Biochemist: The target is an HTH cro/C1-type domain-containing protein from Novosphingobium: METAPTRYEALQQVAARFPSQQAMADAFGVSQPTIWRWLNQAKQIPPTFALLAESLTGISRHHLRPDIYPPEIPAAPARFCGVDHTGPLVAFNRGAALRDGASV

The starting binder is an antibody Fv: VH: QVQLVQSGAEVKKPGSSVKVSCKASGYTFTLYEMHWVRQAPGQGLEWIGYIEPYDGYAEYNQNFKDKATITADESTNTAYMELSSLRSEDTAFYFCARATFEFDYWGQGTTVTVSS VL: DIQLTQSPSSLSASVGDRVTMSCKSSQSVLWPFFNLNKLAWYQQKPGKAPKLLIYWASSLESGVPSRFSGSGSGTDFTLTISSLQPEDIATYYCHQFHDGHTFGGGTKLEIK

Predicted starting complex, target first:
Amino acid sequence: METAPTRYEALQQVAARFPSQQAMADAFGVSQPTIWRWLNQAKQIPPTFALLAESLTGISRHHLRPDIYPPEIPAAPARFCGVDHTGPLVAFNRGAALRDGASV
Amino acid sequence: QVQLVQSGAEVKKPGSSVKVSCKASGYTFTLYEMHWVRQAPGQGLEWIGYIEPYDGYAEYNQNFKDKATITADESTNTAYMELSSLRSEDTAFYFCARATFEFDYWGQGTTVTVSS
Amino acid sequence: DIQLTQSPSSLSASVGDRVTMSCKSSQSVLWPFFNLNKLAWYQQKPGKAPKLLIYWASSLESGVPSRFSGSGSGTDFTLTISSLQPEDIATYYCHQFHDGHTFGGGTKLEIK
């Protein structure tokens, strides 16, 4: 029923949560030119960063990458935030091996 | 289980080209980057470049921009690396490796030998 | 470009020895937001593909023996084998993934 954002609109919503592209780059662990490329060339977030973006901003993986995470798939719990150098971030960044329902 | 299976050894003449394949299984191909790494005989590891299979975006080490072309086929879960204008110094093992950040799974390697 | 310098280039030790090897980065590989170092260690045996040992500088990969450990931060990193085993004969590489991808030159480990 609602008007879902496009992939680009969802990425722009993610970017809007940071005071600058450099701040976003720092949060995502990439270079500022990489953030610029996402926003200006790819116009969608890479699949490997969709879960991180949702965790950092609350913007749904289903809006960021509906081609990878169709709306009929329940969102995984947003439990992966950096808490130490060995924390859960590494676990969710290893992708589908953690699958729906496996929040490690 | 995650597997990366590369195509077999190649013997090529200088000036020709070669296309090495890397077939992935055991995971969702489009969720991970696929990287290519070279190792000349008796030498260390050298990063060539990578591809994002979901949109075909590839990026290369500057040293390989005119040498390598990396592609992917989502329908077969296969990544490819083509080396052009082969020279004897291109003789090496070539590996594919899966990544989000570190390279957690590697193919078995493909020997490319360039000799006259 | 971030350069990684490994030392020593080769190392010989006896079974049971504690072994350390160094990886030094020309620039910091720290991910400040999460305080994680974007550095990994690989083991490569002759004729084989590299195998991931350590990621985020100090996290042990599943299935890797606990005698392996990684430490360091920013620019200086160390791989340690607490009690060397015969099967640890290999070349060890560090890898940064902070800005592009770079490998160190390797440390070749042999048993006396």

Where do they meet?

Structural biologist: Nothing here is measured: a model predicts every structure and every effect on binding. Numbering is sequential along each chain. HC and LC mark the binder's heavy and light chains, and unmarked residues are the target's.

LC CDR1 covers D26 to G29, L52 and L56. HC CDR1 and CDR2 lie against P46, P47 and I68, while HC CDR3 reaches T48. Acidic binder residues pair with R37 and R94.

Biochemist: Would the Fv bind better or worse after LC W31N + N35Y?

Structural biologist: Worse, the model says, and it cannot place the variant reliably. LC W31 covers A27 to G29 and L52 and hydrogen-bonds to the target backbone, whereas LC N35 has no steady contact. Losing the large ring is the likelier cause, though neither change is isolated.

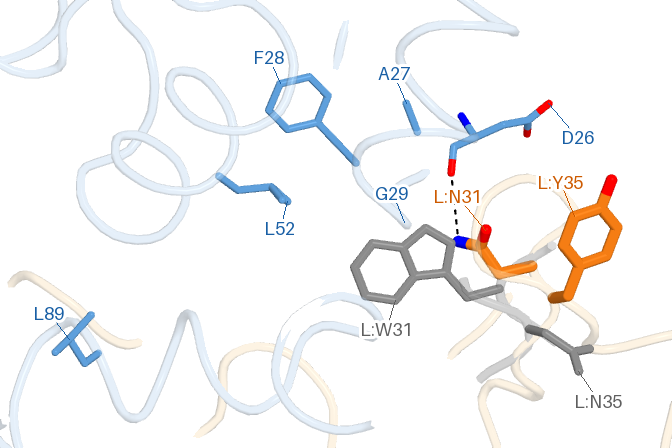
LC W31N + N35Y near D26 to G29 and L52, with old side chains gray, new ones orange and target residues blue. These views use one predicted model apiece and draw its polar contacts as dashes; only those that persist from model to model count as bonds in the text.

Biochemist: What's the effect of HC T30I + L31I?

Structural biologist: Positive, as predicted, making this the current lead. HC T30 only grazes P47, but its replacement rests on I68. Position 31 gives up P47 and keeps I68 as the pose shifts. Two isoleucines plausibly suit that nonpolar side chain.

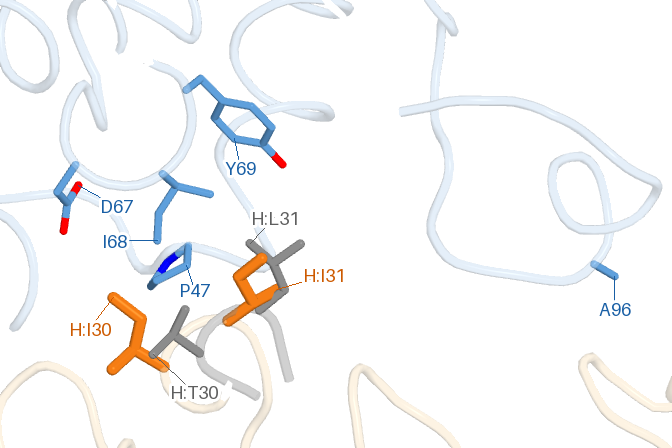
HC T30I + L31I beside P47 and I68.

Biochemist: Does HC I30V + LC K38E favour or disfavour binding?

Structural biologist: It is predicted to disfavour binding, so the lead stands. The shorter valine hardly reaches I68, and glutamate cannot replace the lysine's hydrogen bond to the G29 backbone. Either loss could matter.

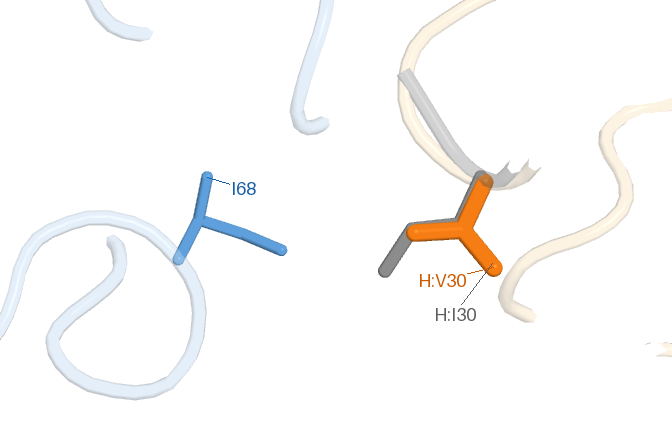
HC I30V beside I68, with the old binder laid onto the new pose.

Biochemist: Better or worse after HC Y54W?

Structural biologist: Better in the model, and we keep it. This CDR2 ring retains Q44, P46 and P47 and trades R65 for A42. A broader aromatic face probably suits the prolines. The pose also shifts, letting the HC I31 backbone hydrogen-bond to T48.

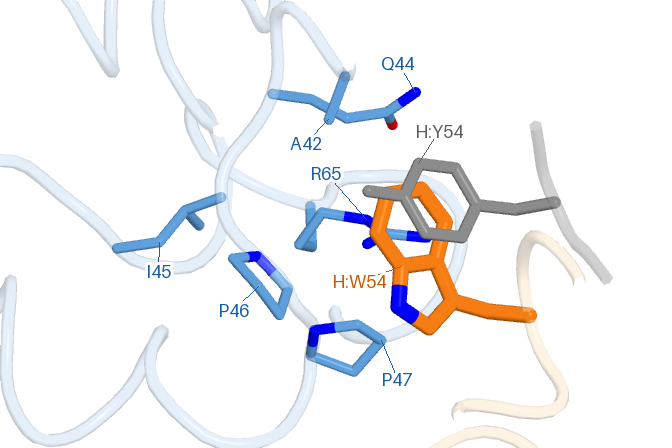
HC Y54W among A42, Q44, P46, P47 and R65.

Biochemist: And the effect of HC F101Y?

Structural biologist: Neutral by prediction, so the lead is unchanged. The new hydroxyl in CDR3 allows a hydrogen bond to the F28 backbone, but packing against F49 and F92 goes. The gain and loss may cancel.

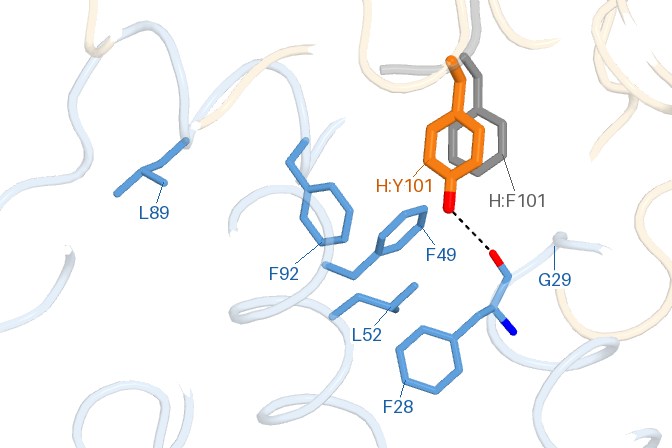
HC F101Y near F28, F49 and F92.

Biochemist: Comment on HC W54Y + LC F34Y.

Structural biologist: It strongly disfavours predicted binding and is dropped. HC position 54 loses A42, and LC position 34 leaves L52 for F92 and a hydrogen bond to the A27 backbone. HC I31 also loses its bond to T48, and LC W31 comes off L52, so the damage seems widespread.

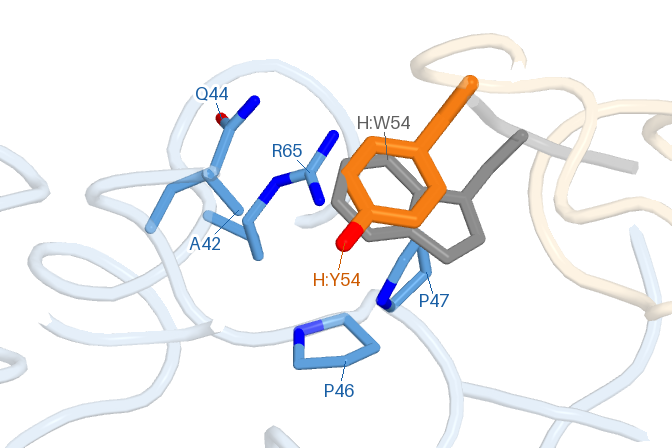
HC W54Y near A42, Q44, P46 and P47.

Biochemist: Would binding be better or worse after HC G26P + Y57S?

Structural biologist: Far worse, by prediction, with no dependable pose. Serine removes a ring that lies against R37. HC G26 has no steady contact, but proline could strain CDR1. We keep neither.

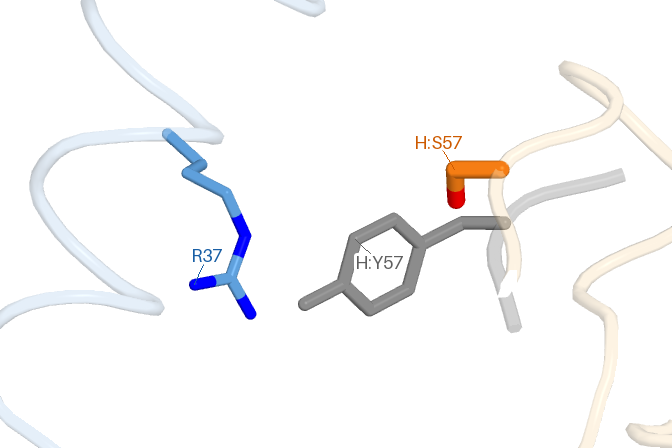
HC Y57S beside R37.

Biochemist: HC E102Y + LC D99N?

Structural biologist: Positive, says the model, and this becomes the current lead. The pose shifts, HC position 102 loses its salt bridge to R94, and neither new residue makes a steady contact. Two negative charges go, but the contacts don't explain the gain.

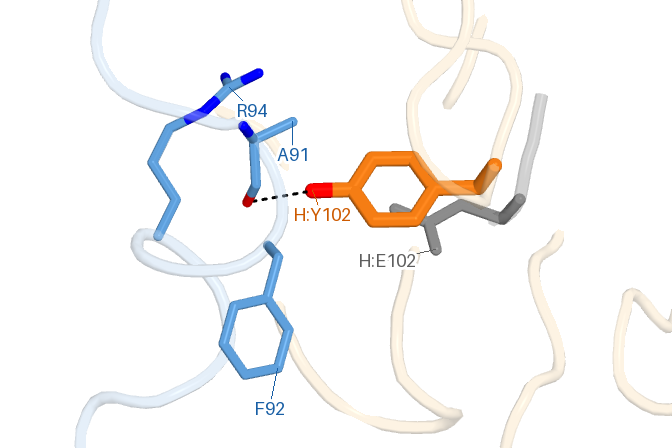
HC E102Y near A91, F92 and R94.

Biochemist: Does HC Y50R + Y102L favour binding or disfavour it?

Structural biologist: It does neither in the model, so the lead stays. Arginine replaces a glancing contact with a like charge near R37, and HC W54 loses A42 and Q44. The leucine has no steady partner. Why this costs so little is unclear.

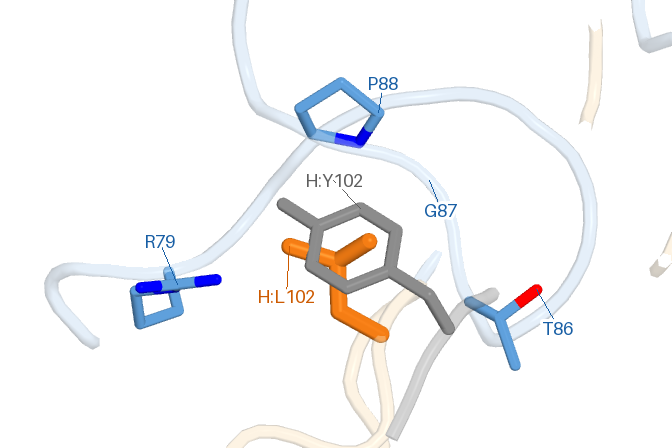
HC Y102L with R79 and T86 to P88, the old binder laid onto the new pose.

Biochemist: Better or worse with HC I31N + Y102I?

Structural biologist: Predicted to be much worse, so it is set aside. Asparagine only brushes I68, and the backbone hydrogen bonds to T48 disappear. Position 102 has no steady contact either way, which points to position 31 without proving it.

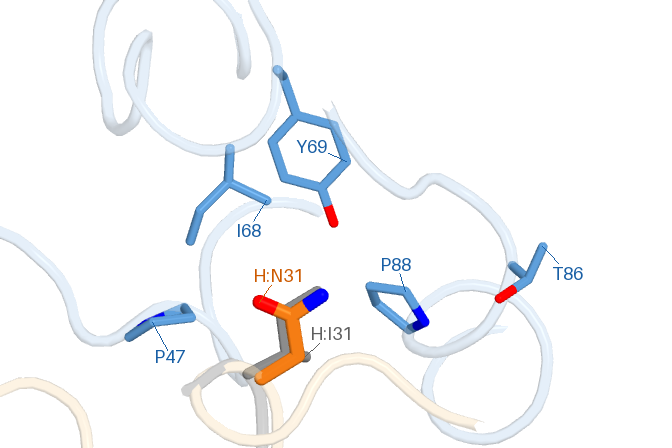
HC I31N near P47, I68 and Y69.

Biochemist: What's the effect of HC E33M?

Structural biologist: Positive for predicted binding, and it is carried forward. The CDR1 glutamate scarcely meets T48, whereas methionine settles against F49, where a flexible nonpolar chain probably fits better than a charge. HC D55 also gains a salt bridge to R37, although HC W54 leaves A42 and Q44.

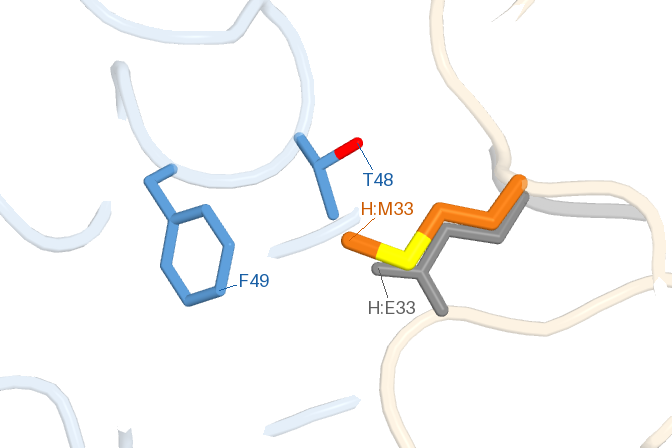
HC E33M beside T48 and F49.

Biochemist: Comment on HC E52D + Y57W.

Structural biologist: It is expected to disfavour binding heavily, and the lead stands. Tryptophan still lies against R37, but aspartate, one carbon shorter than glutamate, loses the salt bridge. LC W31 also loses a contact with F92. Reach may matter as much as charge, though the bulkier ring could contribute.

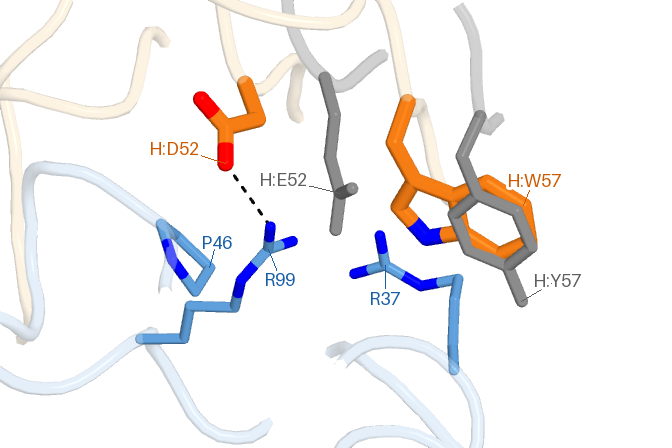
HC E52D + Y57W near R37 and P46.

Biochemist: Would it bind better or worse after HC I31L + D55E?

Structural biologist: Worse, the model suggests, so neither is kept. Glutamate preserves the R37 salt bridge and leucine keeps a backbone bond to T48. But leucine moves from I68 to P47, and LC W31 loses F92. Side-chain shape may matter at position 31.

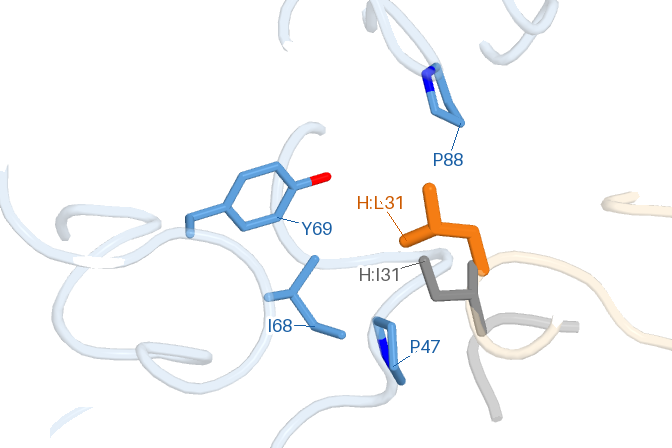
HC I31L near P47 and I68.

Biochemist: The effect of HC W54Y alone?

Structural biologist: Strongly negative in the prediction, so tryptophan stays. Tyrosine still meets both prolines and adds Q44 as the pose shifts. The contacts don't explain the size of the drop, but every comparison here favours the larger ring.

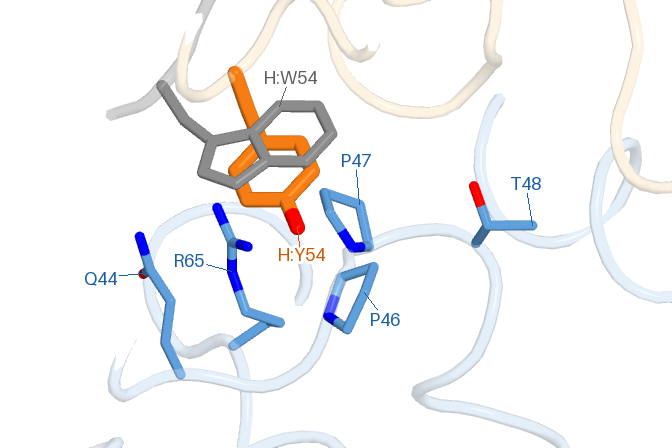
HC W54Y beside Q44, P46 and P47.

Biochemist: Does HC Y102S favour or disfavour binding?

Structural biologist: It disfavours modelled binding and is dropped. In the current lead, tyrosine just skims F92 and R94. Serine makes no steady contact, and LC W31 loses F92. Bulk here may support the pose indirectly.

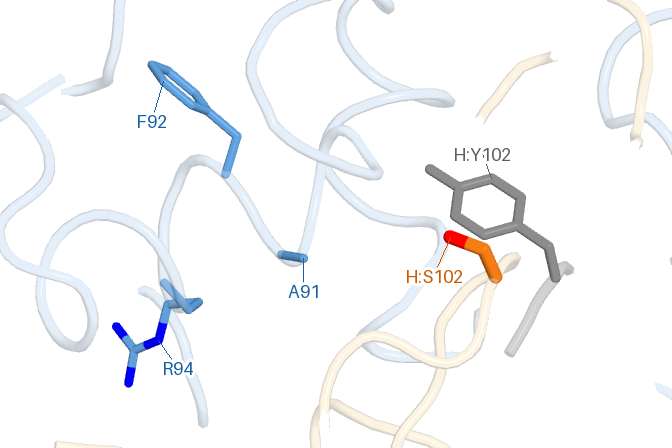
HC Y102S near A91, F92 and R94.

Biochemist: Better or worse after HC A99S + F101Y?

Structural biologist: Better by prediction, giving a new current lead. Tyrosine again hydrogen-bonds to the F28 backbone and loses F92, as does LC W31, but this time it keeps F49. Serine has no steady contact. It might adjust the loop, or the intervening changes might make tyrosine more useful.

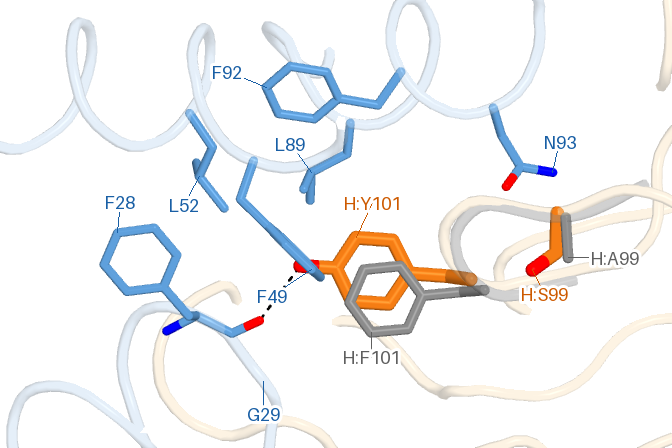
HC A99S + F101Y near F28, F49 and F92.

Biochemist: HC R98H?

Structural biologist: Negative, as modelled, so arginine stays. Neither residue makes a steady target contact, yet the pose shifts. Arginine may support the base of CDR3, but the contacts can't tell us.

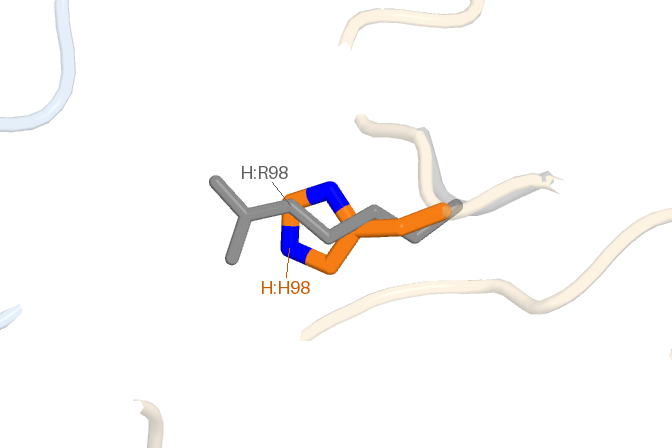
HC R98H, with the old binder laid onto the new pose and no target residue close enough to draw.

Biochemist: Comment on HC I31D.

Structural biologist: It is predicted to disfavour binding, and the lead holds. Aspartate loses I68 and one of two backbone bonds to T48, although HC W54 regains A42 and Q44. A charge seems a poor substitute for nonpolar packing here.

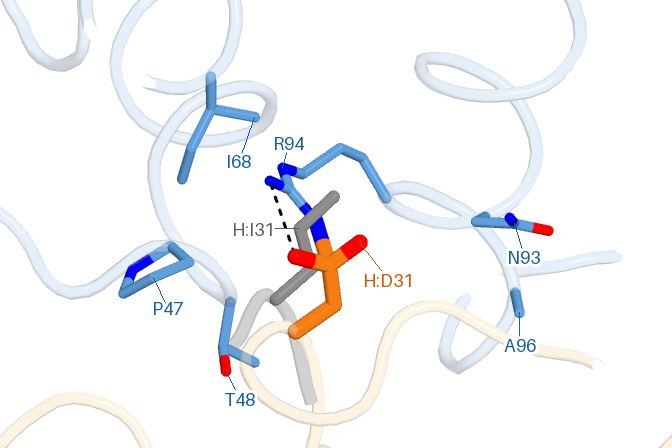
HC I31D near P47, T48 and I68.

Biochemist: Which design comes out best overall?

Structural biologist: The one carrying HC T30I + L31I + E33M + Y54W + A99S + F101Y + E102Y and LC D99N. It is predicted to bind far better than the start, and its interface is modelled with confidence: VH: QVQLVQSGAEVKKPGSSVKVSCKASGYTFIIYMMHWVRQAPGQGLEWIGYIEPWDGYAEYNQNFKDKATITADESTNTAYMELSSLRSEDTAFYFCARSTYYFDYWGQGTTVTVSS VL: DIQLTQSPSSLSASVGDRVTMSCKSSQSVLWPFFNLNKLAWYQQKPGKAPKLLIYWASSLESGVPSRFSGSGSGTDFTLTISSLQPEDIATYYCHQFHNGHTFGGGTKLEIK

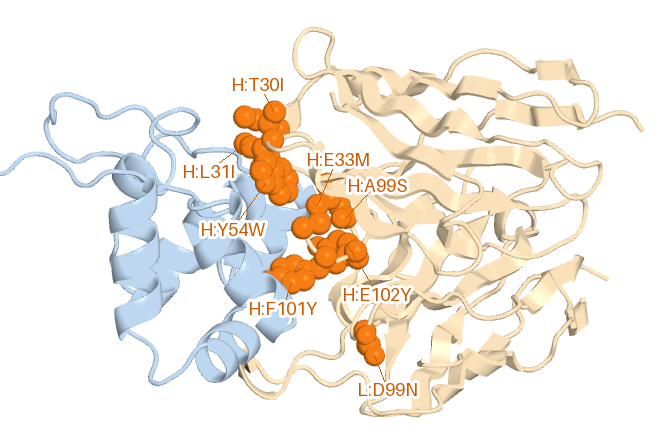
The whole final complex, with the target pale blue, the binder pale orange and side chains that differ from the start as orange spheres.

Biochemist: So what does this target want from a binder?

Structural biologist: The predictions favour nonpolar packing supported by hydrogen bonds to the target backbone. That means isoleucines at HC 30 and 31 against I68, methionine at HC 33 on F49, and tryptophan at HC 54 over P46 and P47. The clearest single changes are those at 33 and 54. Tyrosine at HC 101, alongside HC S99, links F49 with the F28 backbone.

The best design also keeps HC E52, D55 and Y57 around R37, and HC T100 against T48 and F92. LC W31, F33 and F34 cover A27 to G29, L52 and L56, with LC K38 bonding to G29. Support for these comes from contacts or paired changes. The salt bridge from HC 102 to R94 appears dispensable.

The predictions argue against polar or charged residues at HC 31, tyrosine at HC 54, serine at HC 102 and histidine at HC 98. With less certainty, they also warn against shortening HC E52 or removing the rings at HC 57 and LC 31.